The target is an ArsR family transcriptional regulator from Halobacteria.

Target sequence: MTDQGRKSSGEFESKVTDEDVLAVLEDAETPVLTAGLVAEELPVTSKAVYYRLRNLHDEGRVGQLEVGARAVVWWSTDESE

Starting antibody Fv, numbered sequentially along each chain: VH: QVQLQQPGAEVVKPGASVRLSCKASGYTFTTYFFNWVKQRPGQGLEWIGNIFPFLDVINHNEKFKSKATLTADTSSSTAYMQLSSLTSDDSAVYYCAREAVRKEDDIYWGQGTTLTVSS VL: DVQMTQSPASLSVSVGETVTITCRASENIDELDAWYQQKQGKSPQLLVYATSKLAAGVPSRFSGSGSGTQYSLKINSLQSEDFGSYYCQHSKNALWTFGSGTKLEIK

The two are predicted to dock like this:
Amino acid sequence: MTDQGRKSSGEFESKVTDEDVLAVLEDAETPVLTAGLVAEELPVTSKAVYYRLRNLHDEGRVGQLEVGARAVVWWSTDESE
Amino acid sequence: QVQLQQPGAEVVKPGASVRLSCKASGYTFTTYFFNWVKQRPGQGLEWIGNIFPFLDVINHNEKFKSKATLTADTSSSTAYMQLSSLTSDDSAVYYCAREAVRKEDDIYWGQGTTLTVSS
Amino acid sequence: DVQMTQSPASLSVSVGETVTITCRASENIDELDAWYQQKQGKSPQLLVYATSKLAAGVPSRFSGSGSGTQYSLKINSLQSEDFGSYYCQHSKNALWTFGSGTKLEIK
Repeated sequence: MTDQGRKSSGEFESKVTDEDVLAVLEDAETPVLTAGLVAEELPVTSKAVYYRLRNLHDEGRVGQLEVGARAVVWWSTDESE
Repeated sequence: QVQLQQPGAEVVKPGASVRLSCKASGYTFTTYFFNWVKQRPGQGLEWIGNIFPFLDVINHNEKFKSKATLTADTSSSTAYMQLSSLTSDDSAVYYCAREAVRKEDDIYWGQGTTLTVSS
Repeated sequence: DVQMTQSPASLSVSVGETVTITCRASENIDELDAWYQQKQGKSPQLLVYATSKLAAGVPSRFSGSGSGTQYSLKINSLQSEDFGSYYCQHSKNALWTFGSGTKLEIK
């Protein structure tokens, strides 16, 4: 879920849920994905996906690893075990 | 069954270069780290660096950044390390080790290549 | 970067004894990623991961513990197959650092 915003000149919406992001990770043919690869499956930007993944990580629902200076990979910890 | 195949020995002359190989028997080569580790006779383990082929990411121990060049060939499931400007200090056993991203206990080691730099 | 120092550097002991090997980090770390056993002429083998979890097939006489800057591997009732070298390892963002090593020899 992108954090809600307000509709004035922009938009205020919740288009993608945490469960949508988790489903992409869990259905992936690879054991890990980047935020960009998750965003390819969802109607949101990779930046919005990254923000959700950060929050899900704080909740213990995804794992993360920095694999180099420019990249983080993510995976679901829920029931995938 | 996962295997990492490394040549047992290489003998090279000082000043030359050598390319060491680590061939994975495997399914999802690109989503593992391939680590390289040096061990001189009677000495401890030194991490050289790794490659993560899924994203073409390479990390080095700063000590080895000018000595070692890491590459991978996904079509042959082989990780490579090229060592340049060889000296006797480069004579060692070199291990490759495959490491999973999301499973902390999924580490598998090759048998090592003994490199001898001999005049 | 984090430095890992092991002690003792070597130890001569008899079968049946209990030994403790320590690994000290130069700064606080969240946990120690691994302990490896390496027998003469062989590649390293994972014994312990995530400070205290035993790898598959590792006997319960091995145990790991620690926090902050100090970590330990304990071997209860040492067996003849336990002689060899032991290394701790820290991993930060997939960058590895090995401890200096401990050689465990038969008395």

All structures and outcomes here are computed predictions, unverified by measurement.

## Variant 1: heavy 52 and 57

How does heavy F52L + V57G rate as a change to binding? Harmful, most likely. In the starting design, both CDR-H2 residues rest against target V67, on a strand. The variant has no reliable pose, but the smaller replacements plausibly leave that hydrophobic valine less well covered.

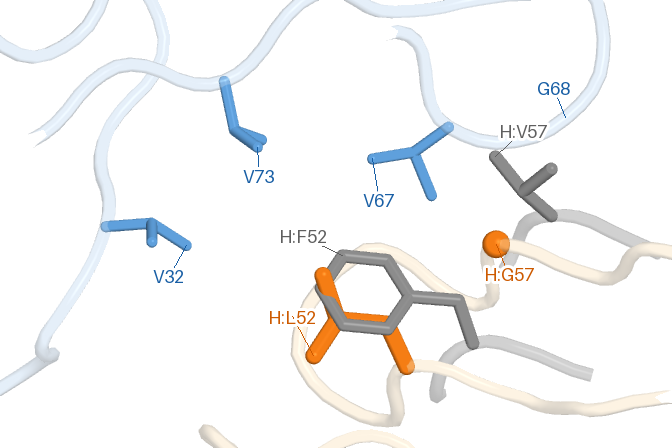
Heavy F52L + V57G near target V67, with old side chains gray, new ones orange and target residues blue. In every panel, a dashed line is a polar contact in that particular model; only those that persist from model to model count as bonds in the text.

## Variant 2: heavy 31 and 102

Is heavy T31L + R102V predicted to improve on the current lead? No, it is a large step backward. Heavy T31 touches target T30 and P31, while heavy R102 lies against target P31 and W75 and hydrogen-bonds to the backbone of P31 and S76. Valine's side chain cannot make those bonds, a possible cause, though no dependable pose emerges.

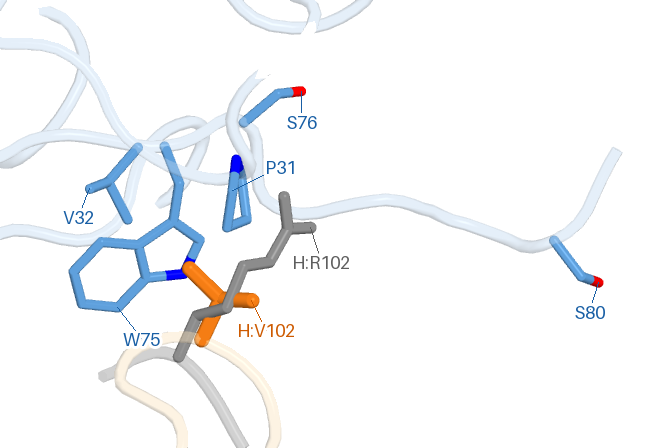
Heavy R102V near target P31, W75 and S76.

## Variant 3: heavy 52 and 57

In which direction does heavy F52P + V57H push predicted binding? Sharply downward. Both original side chains meet target V67, and the variant's placement is uncertain. Proline removes an aromatic ring and may distort CDR-H2, while histidine brings polarity to a nonpolar contact.

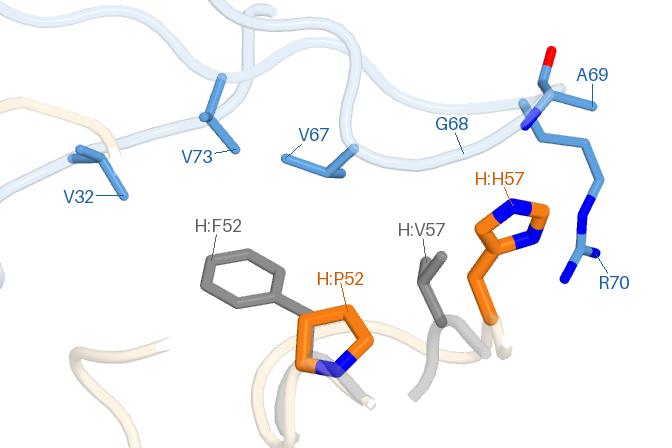
Heavy F52P + V57H laid onto the earlier pose, near target V67 and G68.

## Variant 4: heavy 52 and 54

How does heavy F52W + F54V rate? Harmful, according to the prediction. Heavy F52 contacts target V67, and heavy F54 spans target T30, V32 and L37. Tryptophan may be too bulky and valine too short, but there is no trustworthy pose to show either.

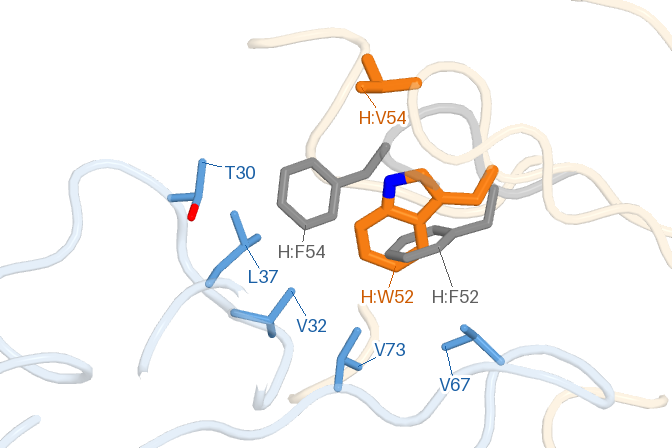
Heavy F52W + F54V laid onto the earlier pose, near target T30, V32, L37 and V67.

## Variant 5: heavy 55 and 57

Is heavy L55V + V57P expected to beat the current lead? No, it falls far behind. Heavy L55 originally reaches target T34, and heavy V57 meets target V67. The variant finds no convincing placement, perhaps because valine shortens the reach or proline strains the loop.

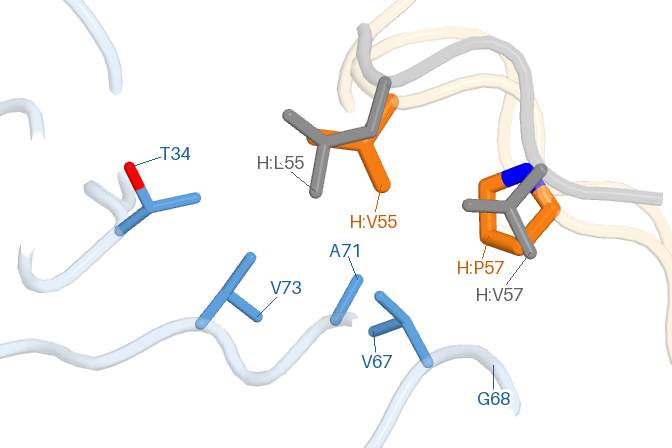
Heavy L55V + V57P near target T34 and V67.

## Variant 6: heavy 52 and 59

Which way does heavy F52Y + N59Y move modelled binding? Downward. Tyrosine keeps a ring at heavy 52, beside target V67, but at heavy 59 it replaces a small amide that hydrogen-bonds to the V67 backbone. Losing that bond seems the likelier problem, although the new contacts cannot be established.

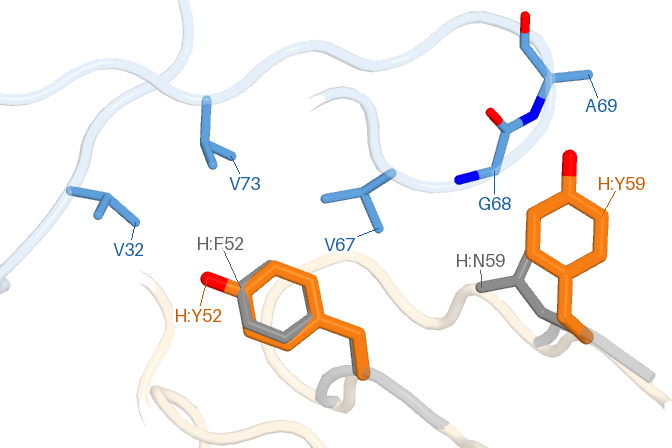
Heavy F52Y + N59Y near target V67, G68 and A69.

## Variant 7: heavy 52 and 54

What is the verdict on heavy F52R + F54L? Very harmful, most likely. The two rings covering target V67, T30, V32 and L37 disappear, and no reliable pose remains. A charge beside V67 and a smaller side chain over the other three may both suit this largely nonpolar surface poorly.

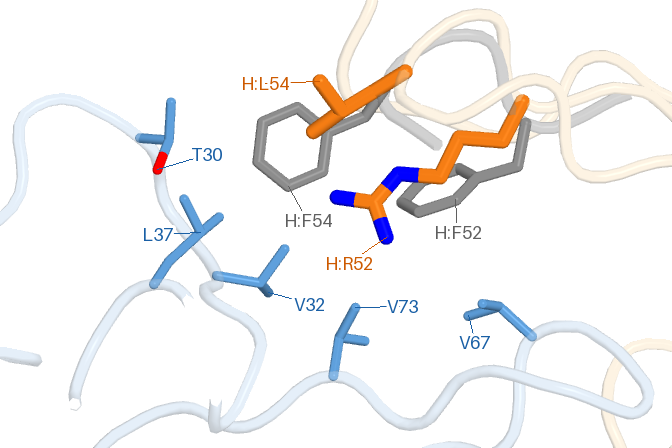
Heavy F52R + F54L laid onto the earlier pose, near target V32, L37 and V67.

## Variant 8: heavy 31 and 33

Is heavy T31V + F33L a predicted improvement? No, it is roughly equal, so the starting design remains the current lead. Heavy V31, shaped like threonine, still meets target T30 and P31. Heavy L33 only grazes target L65 and V67, where phenylalanine sat snugly. New contacts from light N93 to target G68 and light A94 to target V67 may compensate.

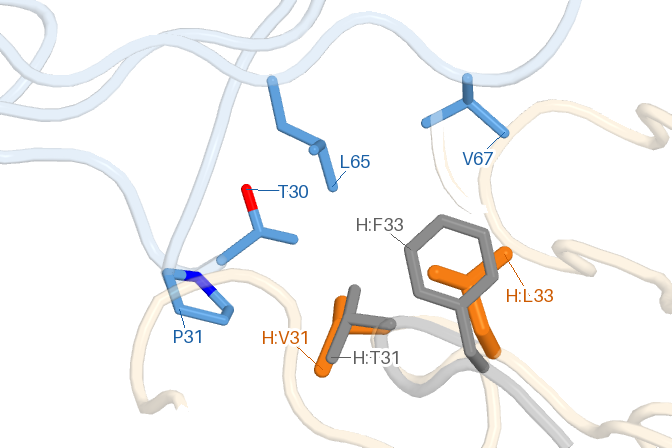
Heavy T31V + F33L near target T30, P31, L65 and V67.

## Variant 9: heavy 33 and light 93

In which direction does heavy F33S + light N93G push predicted binding? Upward, making this the current lead. Heavy 33 gives up target L65 and V67, light 93 now only brushes target E66, and heavy T31 loses target T30. However, light A94 gains contact with target V67. The smaller residues may let CDR-L3 settle against the strand, though neither can be credited alone.

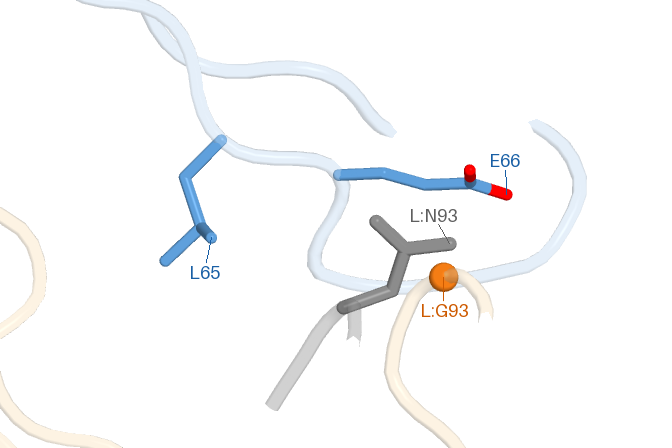
Light N93G near target L65 and E66.

## Variant 10: heavy 59 and light 93

How does heavy N59F + light G93K rate? Very harmful, by prediction. Phenylalanine cannot reproduce the hydrogen bond from heavy N59 to the target V67 backbone. Lysine could in principle pair with target E66, which light G93 skims, but no credible pose supports that pairing.

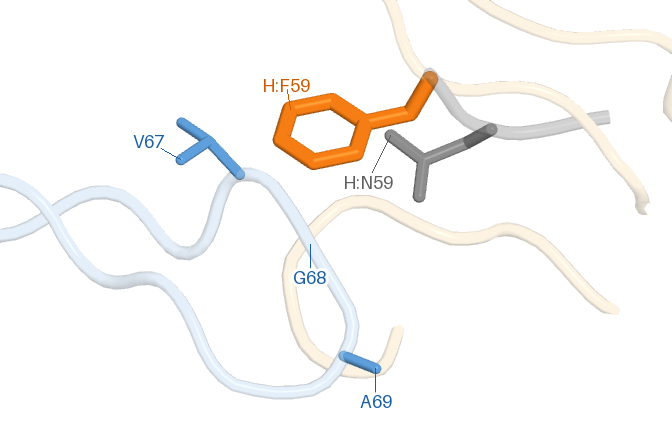
Heavy N59F near target V67, G68 and A69.

## Variant 11: heavy 33 and light 30

Is heavy S33L + light D30N predicted to improve on the current lead? Yes, and both substitutions carry forward. Unlike serine, heavy L33 just reaches target L65. Heavy T31 regains target T30, and light A94 forms a backbone-to-backbone hydrogen bond with target E66. Light 30 has no steady contact before or after, though removing its negative charge may suit this acidic target.

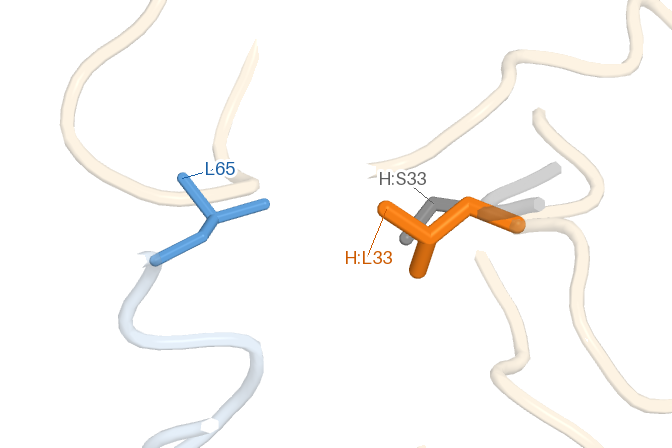
Heavy S33L near target L65.

## Variant 12: heavy 52 and light 31

Which way does heavy F52Y + light E31K move computed binding? Upward, and the variant becomes the current lead. Heavy Y52 keeps the ring contact with target V67, light 31 still has no lasting target contact, and heavy T31 loses target T30. These contacts do not explain the gain. Reversing the charge at light 31 may add longer-range attraction, but its effect is not isolated.

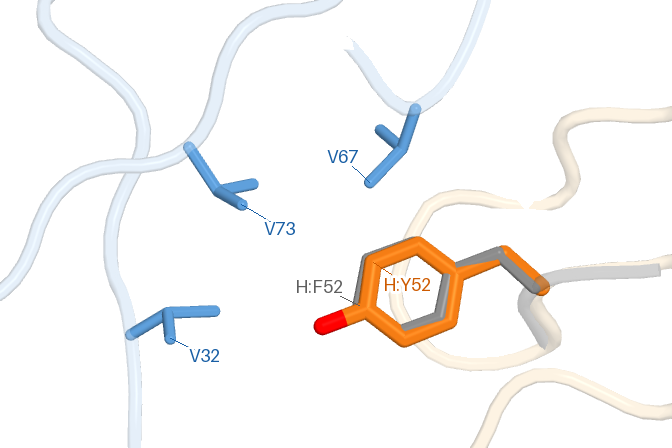
Heavy F52Y near target V32, V67 and V73.

## Variant 13: heavy 52 and 102

What is the verdict on heavy Y52D + R102Y? Very harmful, most likely. Aspartate puts a charge where a ring covered target V67. Tyrosine replaces the arginine that lies along target P31, V32 and W75 and bonds to the P31 and S76 backbone. Either could be responsible, and the variant's pose is unresolved.

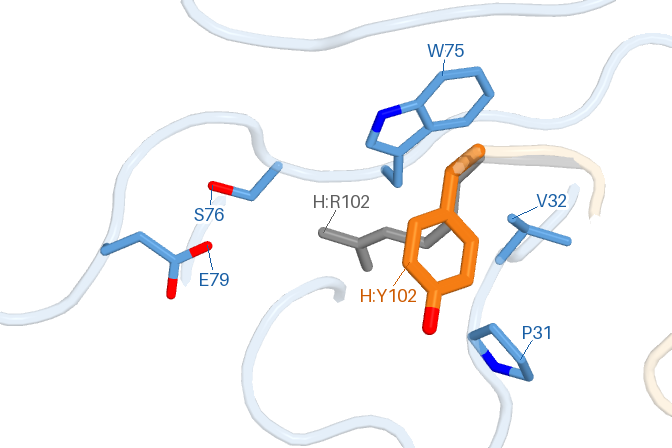
Heavy R102Y laid onto the earlier pose, near target P31, W75 and S76.

## Variant 14: heavy 54 and 102

Is heavy F54I + R102L expected to be an improvement? No, it is a long step backward. Heavy L102 still touches target P31, V32 and W75 but loses both hydrogen bonds, while heavy I54 keeps only target T30.

The pose shifts, parting heavy Y52, L55 and V101 from target V67, T34 and L65, respectively. Heavy V57 gains target A71 and light G93 gains a backbone hydrogen bond with target G68, apparently too little to compensate.

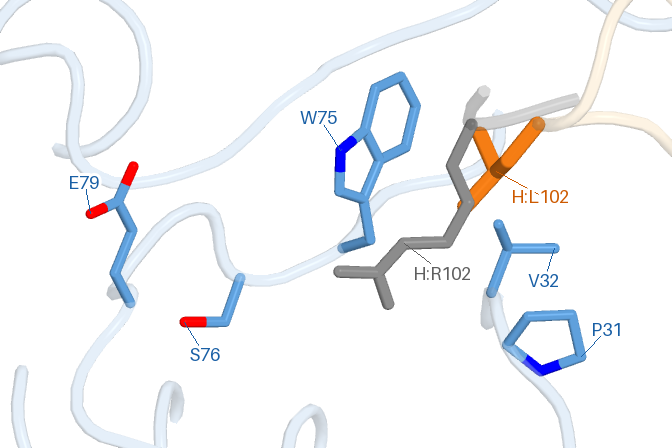
Heavy R102L near target P31, V32, W75 and S76.

## Variant 15: heavy 54 and 102

In which direction does heavy F54H + R102N push predicted binding? Steeply downward. Heavy H54 retains target T30 but loses V32 and L37. Heavy N102 touches target V32 and W75 without arginine's hydrogen bonds, and heavy V101 loses target W75. Histidine may be too polar for its patch, and asparagine too short to reach the backbone.

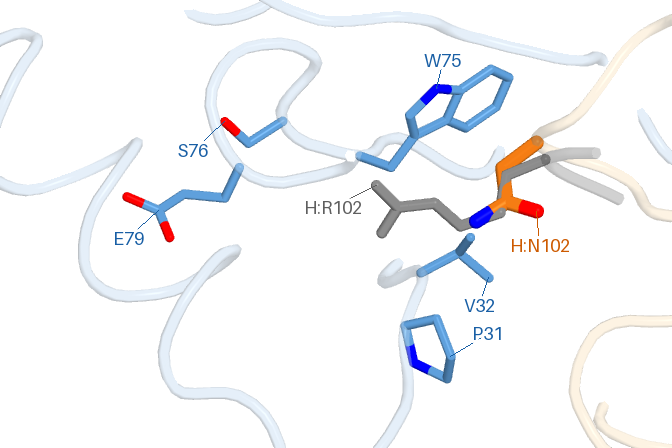
Heavy R102N near target P31, V32, W75 and S76.

## Variant 16: heavy 33 and light 93

How does heavy L33M + light G93Y rate? Harmful, the prediction suggests. Heavy M33 grazes target V67 as well as L65. Where glycine made only glancing contact, light Y93 lies against target E66, G68 and A69 and forms a backbone hydrogen bond with G68.

However, the bonds from heavy N59 to target V67 and light A94 to target E66 vanish, and heavy L55 trades target T34 for V73. The added bulk may disturb a better arrangement along the strand.

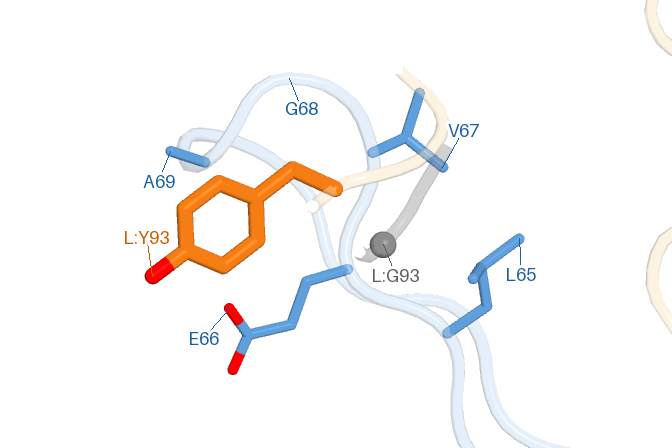
Light G93Y near target E66, G68 and A69.

## The resulting design

Which design comes out best? Variant 12, predicted to be far better than the start. It carries heavy F33L + F52Y and light D30N + E31K + N93G.

Final sequence: VH: QVQLQQPGAEVVKPGASVRLSCKASGYTFTTYLFNWVKQRPGQGLEWIGNIYPFLDVINHNEKFKSKATLTADTSSSTAYMQLSSLTSDDSAVYYCAREAVRKEDDIYWGQGTTLTVSS VL: DVQMTQSPASLSVSVGETVTITCRASENINKLDAWYQQKQGKSPQLLVYATSKLAAGVPSRFSGSGSGTQYSLKINSLQSEDFGSYYCQHSKGALWTFGSGTKLEIK

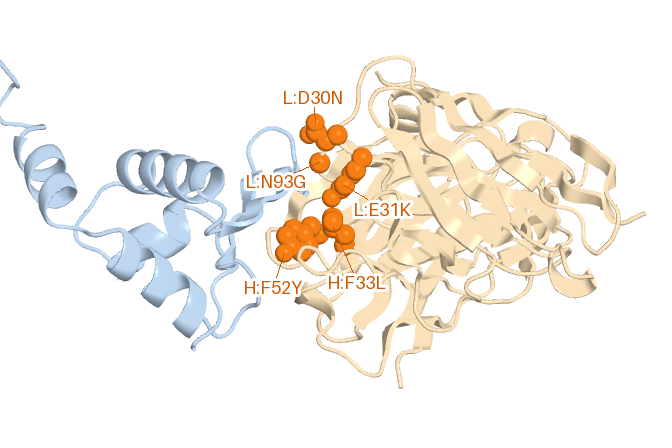
The final complex, with the target pale blue, the binder pale orange and side chains that differ from the start as orange spheres.

What does this target want from a binder? The predictions favor nonpolar coverage combined with hydrogen bonds to its backbone. Coverage comes from heavy Y52 on target V67, heavy F54 across target T30, V32 and L37, and heavy V101 against target V32, L65 and W75. Heavy T31 and L55 add contacts with target P31 and T34, respectively.

For the hydrogen bonds, they favor a long arginine at heavy 102 for target P31 and S76, a compact asparagine at heavy 59 for target V67, and the light A94 backbone for target E66. Glycine at light 93, leucine at heavy 33 and less negative charge in CDR-L1 accompany the gains, although every substitution was tested in a pair.

The predictions discourage replacing heavy F54, N59 or R102, putting charge at heavy 52 or proline in CDR-H2, and adding bulk at light 93, even when it brings new contacts.